# Editing a minibinder against the putative Rz1 protein

The target was the putative Rz1 protein: MLKVLTMCALSVAVSSCGNRVETRLAFPPVTDLQVDPEPPYPVEALEPGEAGAEAERKWHDEILAWGRKGWRQNARVCRWAVDLGLEVPQGYCGHE

The starting minibinder was: SEIIEELIELKESGDEEEFVKVALKYLDEAIEEFFEEPSKETAALILLIVWLLNGVPPEFVEEFTKSLEKLQ

Here is the predicted structure of the unmutated complex.
């Protein structure tokens, strides 16, 4: 058990050592390259009364969540590009 | 670049389904190119495609692209 963990740790350390710092920073997280579609406006929101109002409120919540996720994703990909040497104007990557 | 200009034109045309399809195709190609030969130019392309897919206004993308060319 311990010898196997030590061997795995050494392999990871060799792959992660300083000689490969630039290479590690070259890979954005795969999930940041998977872009969610904008939530569609639900036809249920066209119903009169509380049912329509609830459906529209849920859609607004989904739009806000989608927008926040997309904005954070945009910022992380932008910072990844900056770490590779891309020069960007101050503030263009946003603040997260 | 000609890729970003094409995507902006598609987005402004209003054909959202075609825009997403073409943008994802170019994104996959840019990712493959980056893994074969990492460069800040290819990273910038990946960044701009992701931004367009996430609804960044085309005007901001155009301004940003011009700023990048001047800074590099």
């Amino acid at each position: 058990m311990l010898k196997v963990l030590t061997m795995c740790a050494l392999s990871v350390a060799v792959s992660s050592c300083g000689n490969r710092v630039e290479t590690r920073l070259a890979f954005p997280p795969v999930t940041d390259l998977q872009v969610d579609p904008e939530p569609p406006y639900p036809v249920e929101a066209l119903e009169p009364g509380e049912a329509g109002a609830e459906a529209e409120r849920k859609w607004h919540d989904e739009i806000l969540a989608w927008g926040r996720k997309g904005w954070r994703q945009n910022a992380r990909v932008c910072r990844w590009a900056v770490d590779l040497g891309l020069e960007v104007p101050q503030g263009y990557c946003g603040h997260e | 670049s000609e890729i970003i200009e094409e995507l902006i034109e598609l987005k402004e045309s209003g054909d959202e389904e075609e825009f997403v399809k073409v943008a994802l195709k170019y994104l996959d190609e840019a990712i493959e190119e980056f893994f074969e030969e990492p460069s800040k130019e290819t990273a910038a392309l990946i960044l701009l495609i992701v931004w367009l897919l996430n609804g960044v206004p085309p005007e901001f993308v155009e301004e940003f692209t011009k700023s990048l060319e001047k800074l590099q």

Every structure and every change in binding described here was computed, not measured.

## p.Val50Tyr and p.Trp51Thr

In the p.Val50Tyr/p.Trp51Thr variant, predicted recognition of the target was far poorer than in the starting design, which served as the reference. On binder helix 3, Val50 had rested against target Val35, while Trp51 had touched target Asn74 and Cys78 and hydrogen-bonded to the Asn74 backbone. The variant gave no reliable complex. Tyrosine may have been too bulky, or threonine too short, and neither edit was kept.

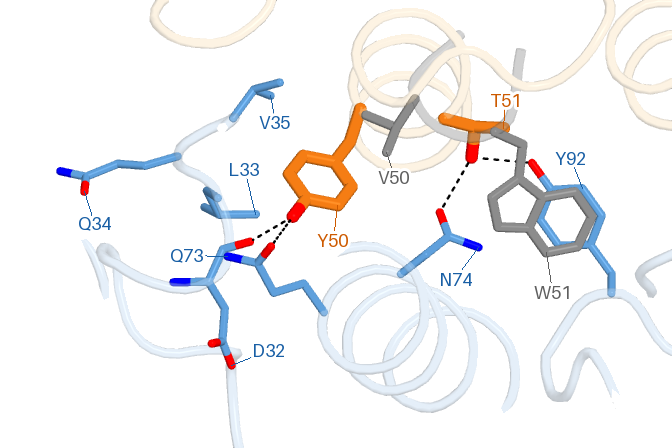
p.Val50Tyr and p.Trp51Thr near target Val35, Gln73 and Asn74, with old side chains in gray, new ones in orange and target residues in blue. These views use one predicted model apiece and draw its polar contacts as dashes; some don't hold up in repeat predictions, and the text doesn't count them.

## p.Lys40Thr, p.Glu63Tyr and p.Gln72Ala

Introducing p.Lys40Thr, p.Glu63Tyr and p.Gln72Ala was predicted to lower binding sharply. Binder Lys40 had only grazed target Leu84, Gly85 and Leu86, and binder Glu63 had brushed target Tyr92. The binder's terminal Gln72 had hydrogen-bonded to the backbone of target Glu87. Alanine has no side-chain amide for such a bond, but without a dependable pose the cause stayed open.

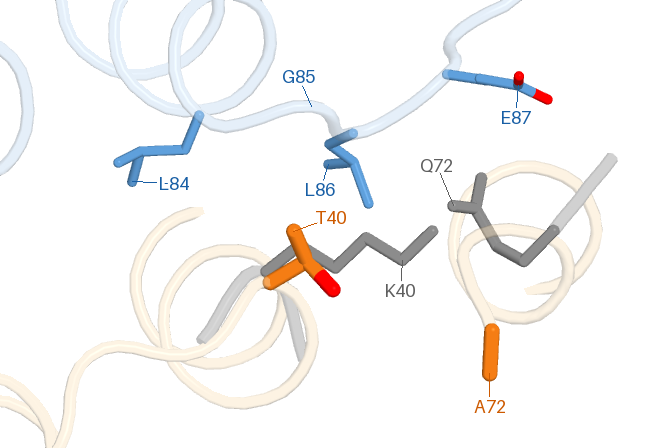
p.Lys40Thr and p.Gln72Ala overlaid on the reference pose, beside target Leu84, Gly85, Leu86 and Glu87.

## p.Ala43Gly and p.Val50Ile

With p.Ala43Gly and p.Val50Ile, the binder was expected to grip the target far worse. Binder Ala43 had nestled against target Trp80 and Ala81, and binder Val50 against target Val35. No convincing placement emerged. Glycine removes the contacting methyl group and tends to loosen helices, making it a plausible cause, though the larger isoleucine could also have contributed.

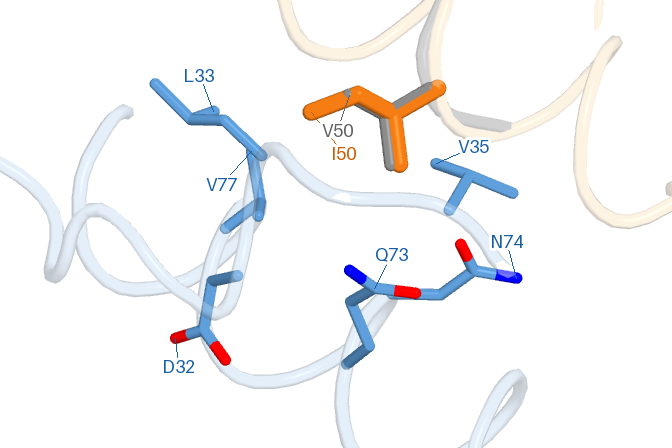
p.Val50Ile overlaid on the reference pose, near target Leu33, Val35 and Val77.

## p.Ala43Leu and p.Phe60Trp

The p.Ala43Leu/p.Phe60Trp variant seemed, as modelled, to bind much less strongly than the reference. Both edits enlarged a contacting binder residue: Ala43 had faced target Trp80 and Ala81, and Phe60, on helix 4, had met target Tyr92. Crowding at either site was possible, but the new complex was too uncertain to show it.

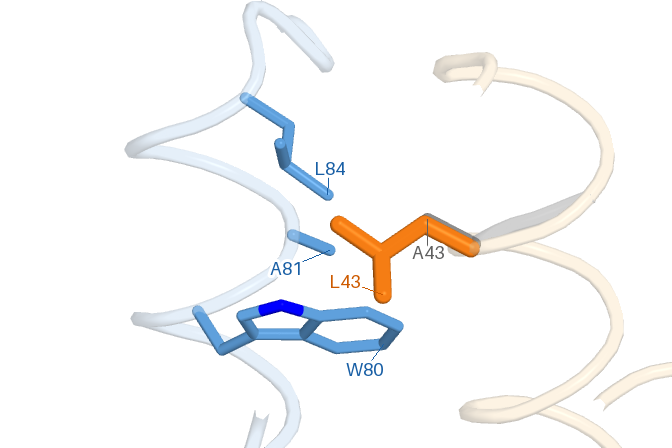
p.Ala43Leu superimposed on the reference pose, with target Trp80, Ala81 and Leu84.

## p.Ala43Leu and p.Leu68Lys

In the p.Ala43Leu/p.Leu68Lys variant, computed recognition was far poorer than in the reference. Besides enlarging binder position 43 again, it put a charge where binder Leu68 had made a hydrophobic contact with target Leu86. No trustworthy pose resulted. Two losses sharing p.Ala43Leu suggested little room beside target Trp80, although neither variant isolated that edit.

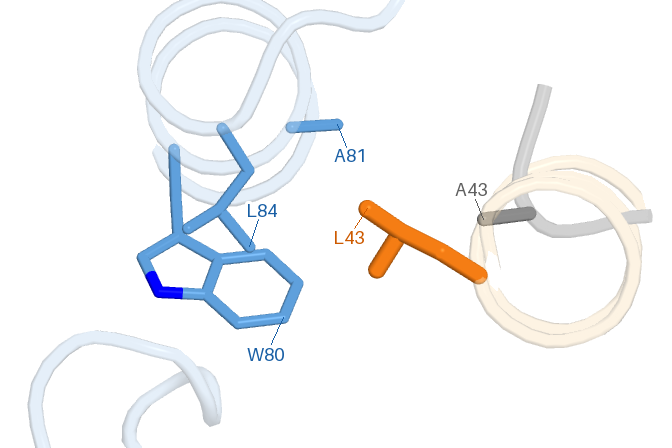
p.Ala43Leu beside target Trp80, Ala81 and Leu84.

## p.Leu47Glu

Introducing p.Leu47Glu alone lowered predicted binding steeply. Leu47, on binder helix 3, had lain against Val77 and Cys78 in a target helix, and the variant could not be placed with confidence. Burying a carboxylate strips away its water, and this nonpolar patch probably offered nothing to repay that cost.

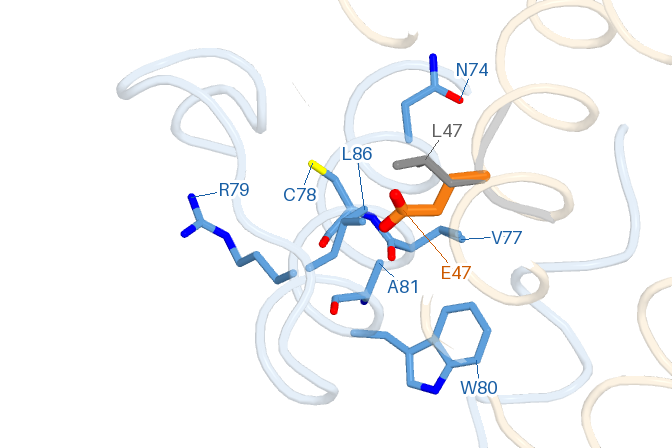
p.Leu47Glu overlaid on the reference pose, facing target Val77, Cys78 and Ala81.

## p.Trp51Leu and p.Leu71Ala

With p.Trp51Leu and p.Leu71Ala, the binder's modelled grip was far worse. Binder Trp51 had engaged target Asn74 and Cys78, while binder Leu71 had covered Glu87, Val88 and Pro89 in a target loop. Both replacements were smaller, so lost packing was a reasonable guess, but there was no credible complex to show which site suffered.

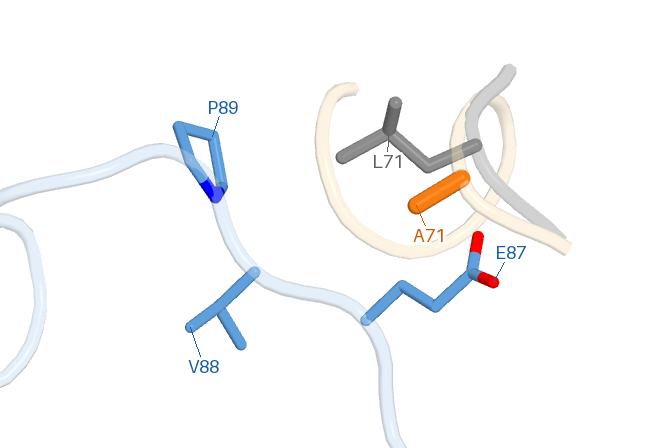
p.Leu71Ala superimposed on the reference pose, next to target Glu87, Val88 and Pro89.

## p.Phe34Tyr and p.Leu47Arg

The p.Phe34Tyr/p.Leu47Arg variant appeared in the prediction to bind far less strongly than the reference. Phe34, on binder helix 2, had leaned on target Trp80 and Leu84; the new contacts could not be resolved. Given the glutamate result, I would infer that target Val77 and Cys78 disfavored either charge at binder position 47, though the tyrosine hydroxyl may have hurt too.

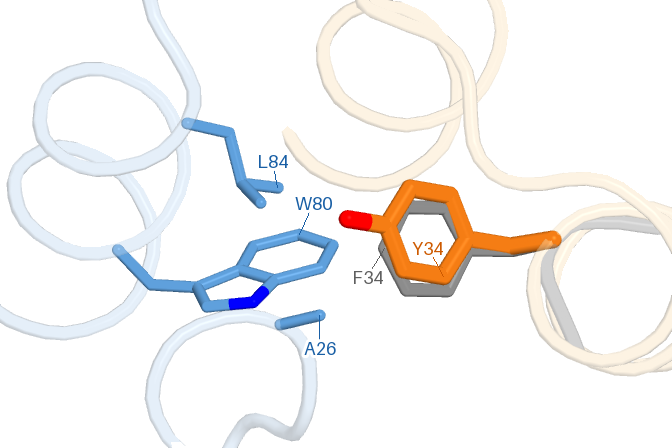
p.Phe34Tyr overlaid on the reference pose, among target Ala26, Trp80 and Leu84.

## p.Phe35Leu, p.Asn54His and p.Ser67Gly

In the variant with p.Phe35Leu, p.Asn54His and p.Ser67Gly, predicted recognition was poorer than in the reference. Binder Phe35 had met target Phe27, binder Asn54 had hydrogen-bonded to target Gln73 and Asn74, and binder Ser67 had skimmed target Pro89 and Tyr92. With the new pose uncertain, a lost aromatic contact, disturbed hydrogen bonds and a glycine-weakened helix all remained possible explanations.

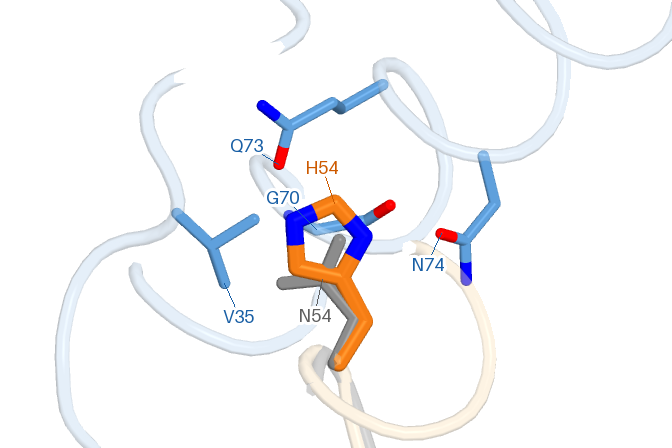
p.Asn54His overlaid on the reference pose, near target Gly70, Gln73 and Asn74.

## p.Leu47Trp and p.Val50Leu

Introducing p.Leu47Trp and p.Val50Leu left predicted binding essentially intact. Binder Trp47 kept target Val77 and Cys78 and also reached target Leu86 and Val88, while binder Leu50 traded target Val35 for Leu33 and Val77. Elsewhere, binder Trp51, Asn54 and Phe60 lost their packing against target Cys78, Asn74 and Tyr92, respectively. Gains and losses apparently cancelled, and the starting design remained the reference.

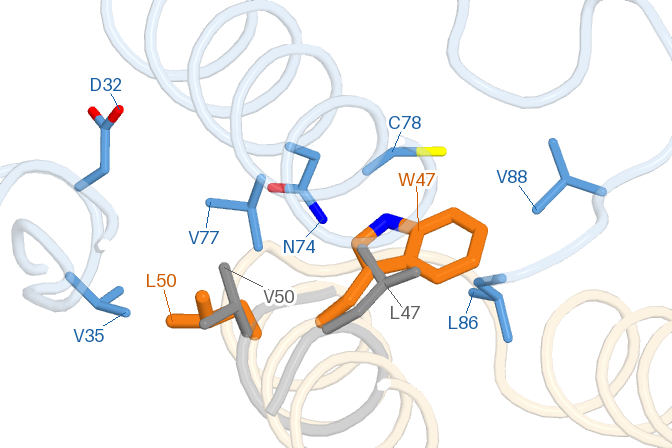
p.Leu47Trp and p.Val50Leu with target Val35, Val77, Cys78, Leu86 and Val88.

## p.Ala44Val

With p.Ala44Val, the binder was predicted to grip the target much worse. Ala44, on binder helix 3, had sat against target Leu86, and the variant had no well-defined bound position. Valine adds bulk close to the backbone and favors helices less than alanine, so it may have crowded the target loop or strained the binder.

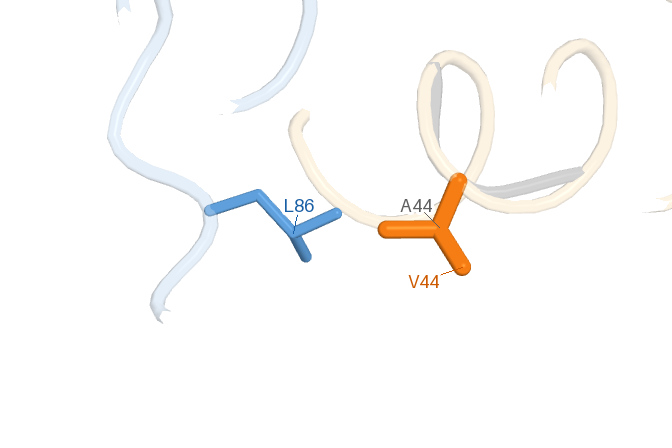
p.Ala44Val superimposed on the reference pose, beside target Leu86.

## p.Phe34Met, p.Phe60Tyr and p.Leu68Ile

The variant with p.Phe34Met, p.Phe60Tyr and p.Leu68Ile seemed, by computation, to bind more strongly than the reference. Binder Met34 preserved the contacts with target Trp80 and Leu84, and binder Ile68 added target Val88 to Leu86, while binder Tyr60 now scarcely reached target Tyr92. Methionine's flexibility or isoleucine's shape may have improved the fit, but the credit could not be divided. All three edits entered the new reference.

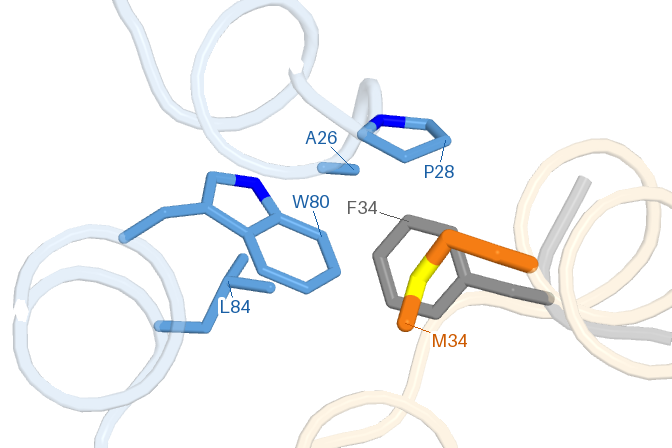
p.Phe34Met among target Ala26, Pro28, Trp80 and Leu84.

## p.Phe64Met and p.Ser67Ile

In the p.Phe64Met/p.Ser67Ile variant, modelled recognition improved over the reference. On binder helix 4, Ser67 had contacted only target Pro89, whereas Ile67 reached Tyr92 as well. Binder Met64 retained target Tyr92, though binder positions 64 and 68 both let go of target Val88. Extra nonpolar surface against the proline and tyrosine rings plausibly outweighed those losses. The pair was carried forward.

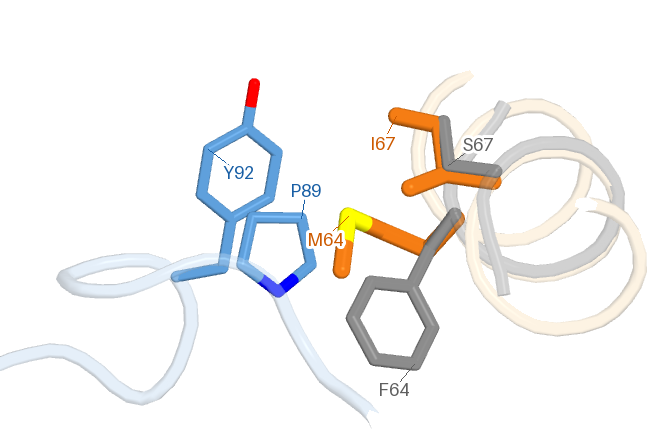
p.Phe64Met and p.Ser67Ile near target Pro89 and Tyr92, with the old binder overlaid on the new pose.

## p.Asn54Gln and p.Met64Val

Introducing p.Asn54Gln and p.Met64Val was expected to lower binding greatly. Binder Asn54 had fitted against target Gly70 and Asn74 while hydrogen-bonding to target Gln73 and Asn74, and binder Met64 had touched target Tyr92. The longer glutamine may have misplaced the amide, or valine may have fallen short of the tyrosine. No reliable complex was available to distinguish these ideas.

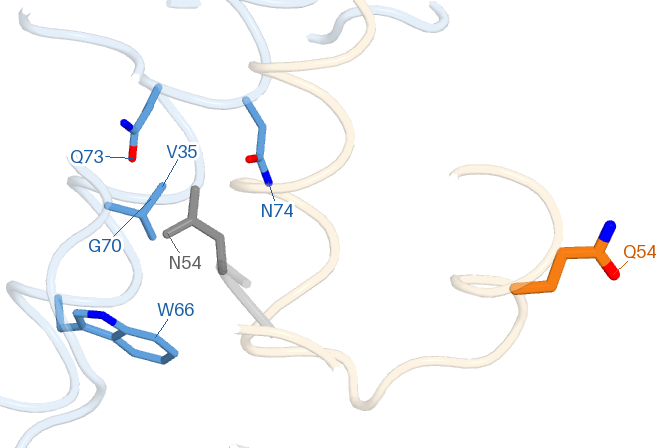
p.Asn54Gln overlaid on the reference pose, near target Trp66, Gly70, Gln73 and Asn74.

## p.Met34Leu

With p.Met34Leu, the binder's computed grip was worse. Binder Leu34 kept target Trp80 but exchanged Leu84 for Pro28. Farther away, binder Val50 lost target Val35 and Gln73, while binder Ile68 regained target Val88. The branched leucine may have shifted how the binder sat compared with the more pliable methionine, which stayed in the reference.

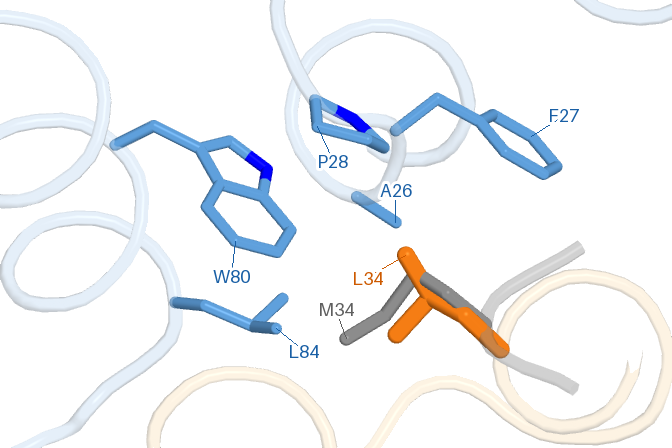
p.Met34Leu with target Pro28, Trp80 and Leu84.

## p.Leu53Val, p.Ile68Leu and p.Leu71Ala

The variant with p.Leu53Val, p.Ile68Leu and p.Leu71Ala appeared, as modelled, to bind far less strongly than the reference. Binder Val53 and Leu68 still met target Val35 and Leu86, respectively, but binder Ala71 lost target Val88 and Pro89, keeping only Glu87. Binder Ala43 also lost target Ala81, binder Val50 lost target Gln73, and binder Asn54 gained target Val35 but dropped its hydrogen bond to target Gln73. This second large loss involving p.Leu71Ala suggested that the leucine anchored the target loop, though the edit was never isolated.

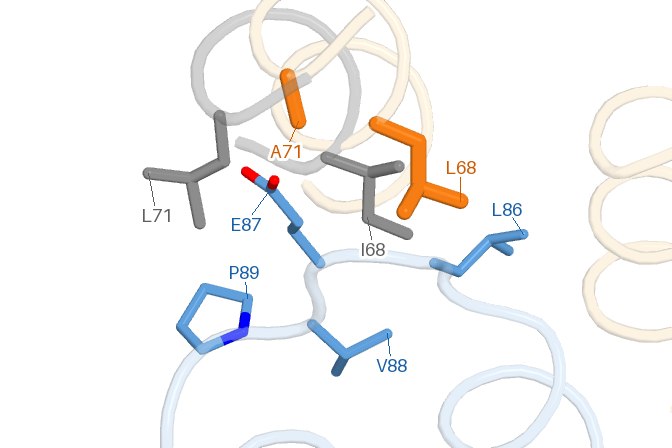
p.Leu71Ala and p.Ile68Leu along target Leu86, Glu87, Val88 and Pro89.

## p.Leu53Met

In the p.Leu53Met variant, predicted recognition was about equal to that of the reference. Binder Met53 touched target Val35 just as leucine had, and binder Val50 lost its contact with target Gln73. Either hydrophobic side chain apparently served here, and leucine was retained.

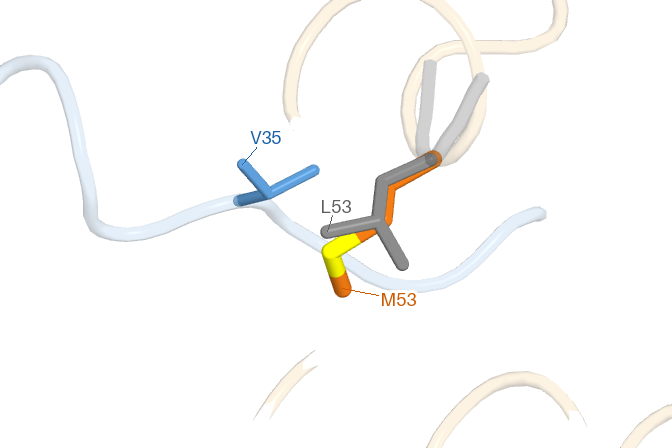
p.Leu53Met beside target Val35.

## p.Trp51Met

Introducing p.Trp51Met raised predicted binding. Binder Met51 still lay against target Asn74, but lacked tryptophan's hydrogen bond to that residue's backbone and its contact with target Cys78. The contacts therefore did not explain the gain, although a slimmer, flexible side chain may have fitted with less strain. The edit was kept.

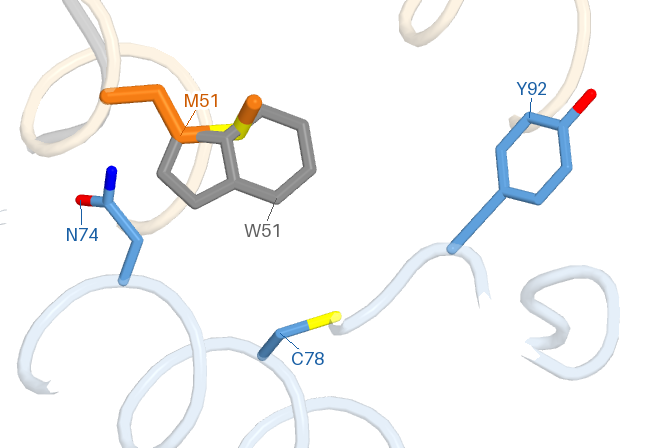
p.Trp51Met with target Asn74, Cys78 and Tyr92.

## The resulting design and what the target favored

The best design combined p.Phe34Met, p.Trp51Met, p.Phe60Tyr, p.Phe64Met, p.Ser67Ile and p.Leu68Ile. It was predicted to bind far better than the starting design, with a confidently modelled interface.

Its sequence was: SEIIEELIELKESGDEEEFVKVALKYLDEAIEEMFEEPSKETAALILLIVMLLNGVPPEYVEEMTKIIEKLQ

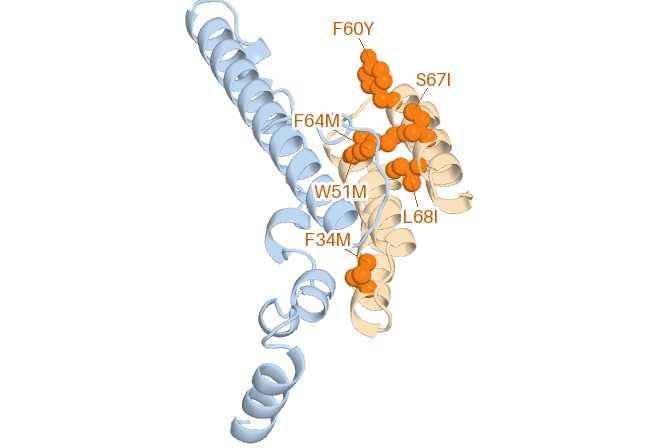
The whole final complex, with the target in pale blue, the binder in pale orange and side chains that differ from the start as orange spheres.

The predictions favored a largely hydrophobic face centered on binder helix 3. Alanine suited binder positions 43 and 44, against target Trp80, Ala81 and Leu86. Binder position 47 called for a nonpolar side chain over target Val77 and Cys78, and position 53 accepted leucine or methionine beside target Val35. Methionine beat tryptophan at binder position 51, while Asn54 supplied hydrogen bonds to target Gln73 and Asn74.

On the flanks, the predictions preferred methionine to leucine at binder position 34, next to target Trp80 and Leu84. They also favored nonpolar residues at binder positions 64, 67, 68 and 71, covering the target loop from Leu86 to Tyr92, though that evidence came from combined edits.

The clearest things to avoid in the binder were glutamate at 47 and valine at 44, each of which caused a large predicted loss alone. Combined edits also argued, less firmly, against arginine at 47, resizing Ala43, replacing Asn54 and shortening Leu71.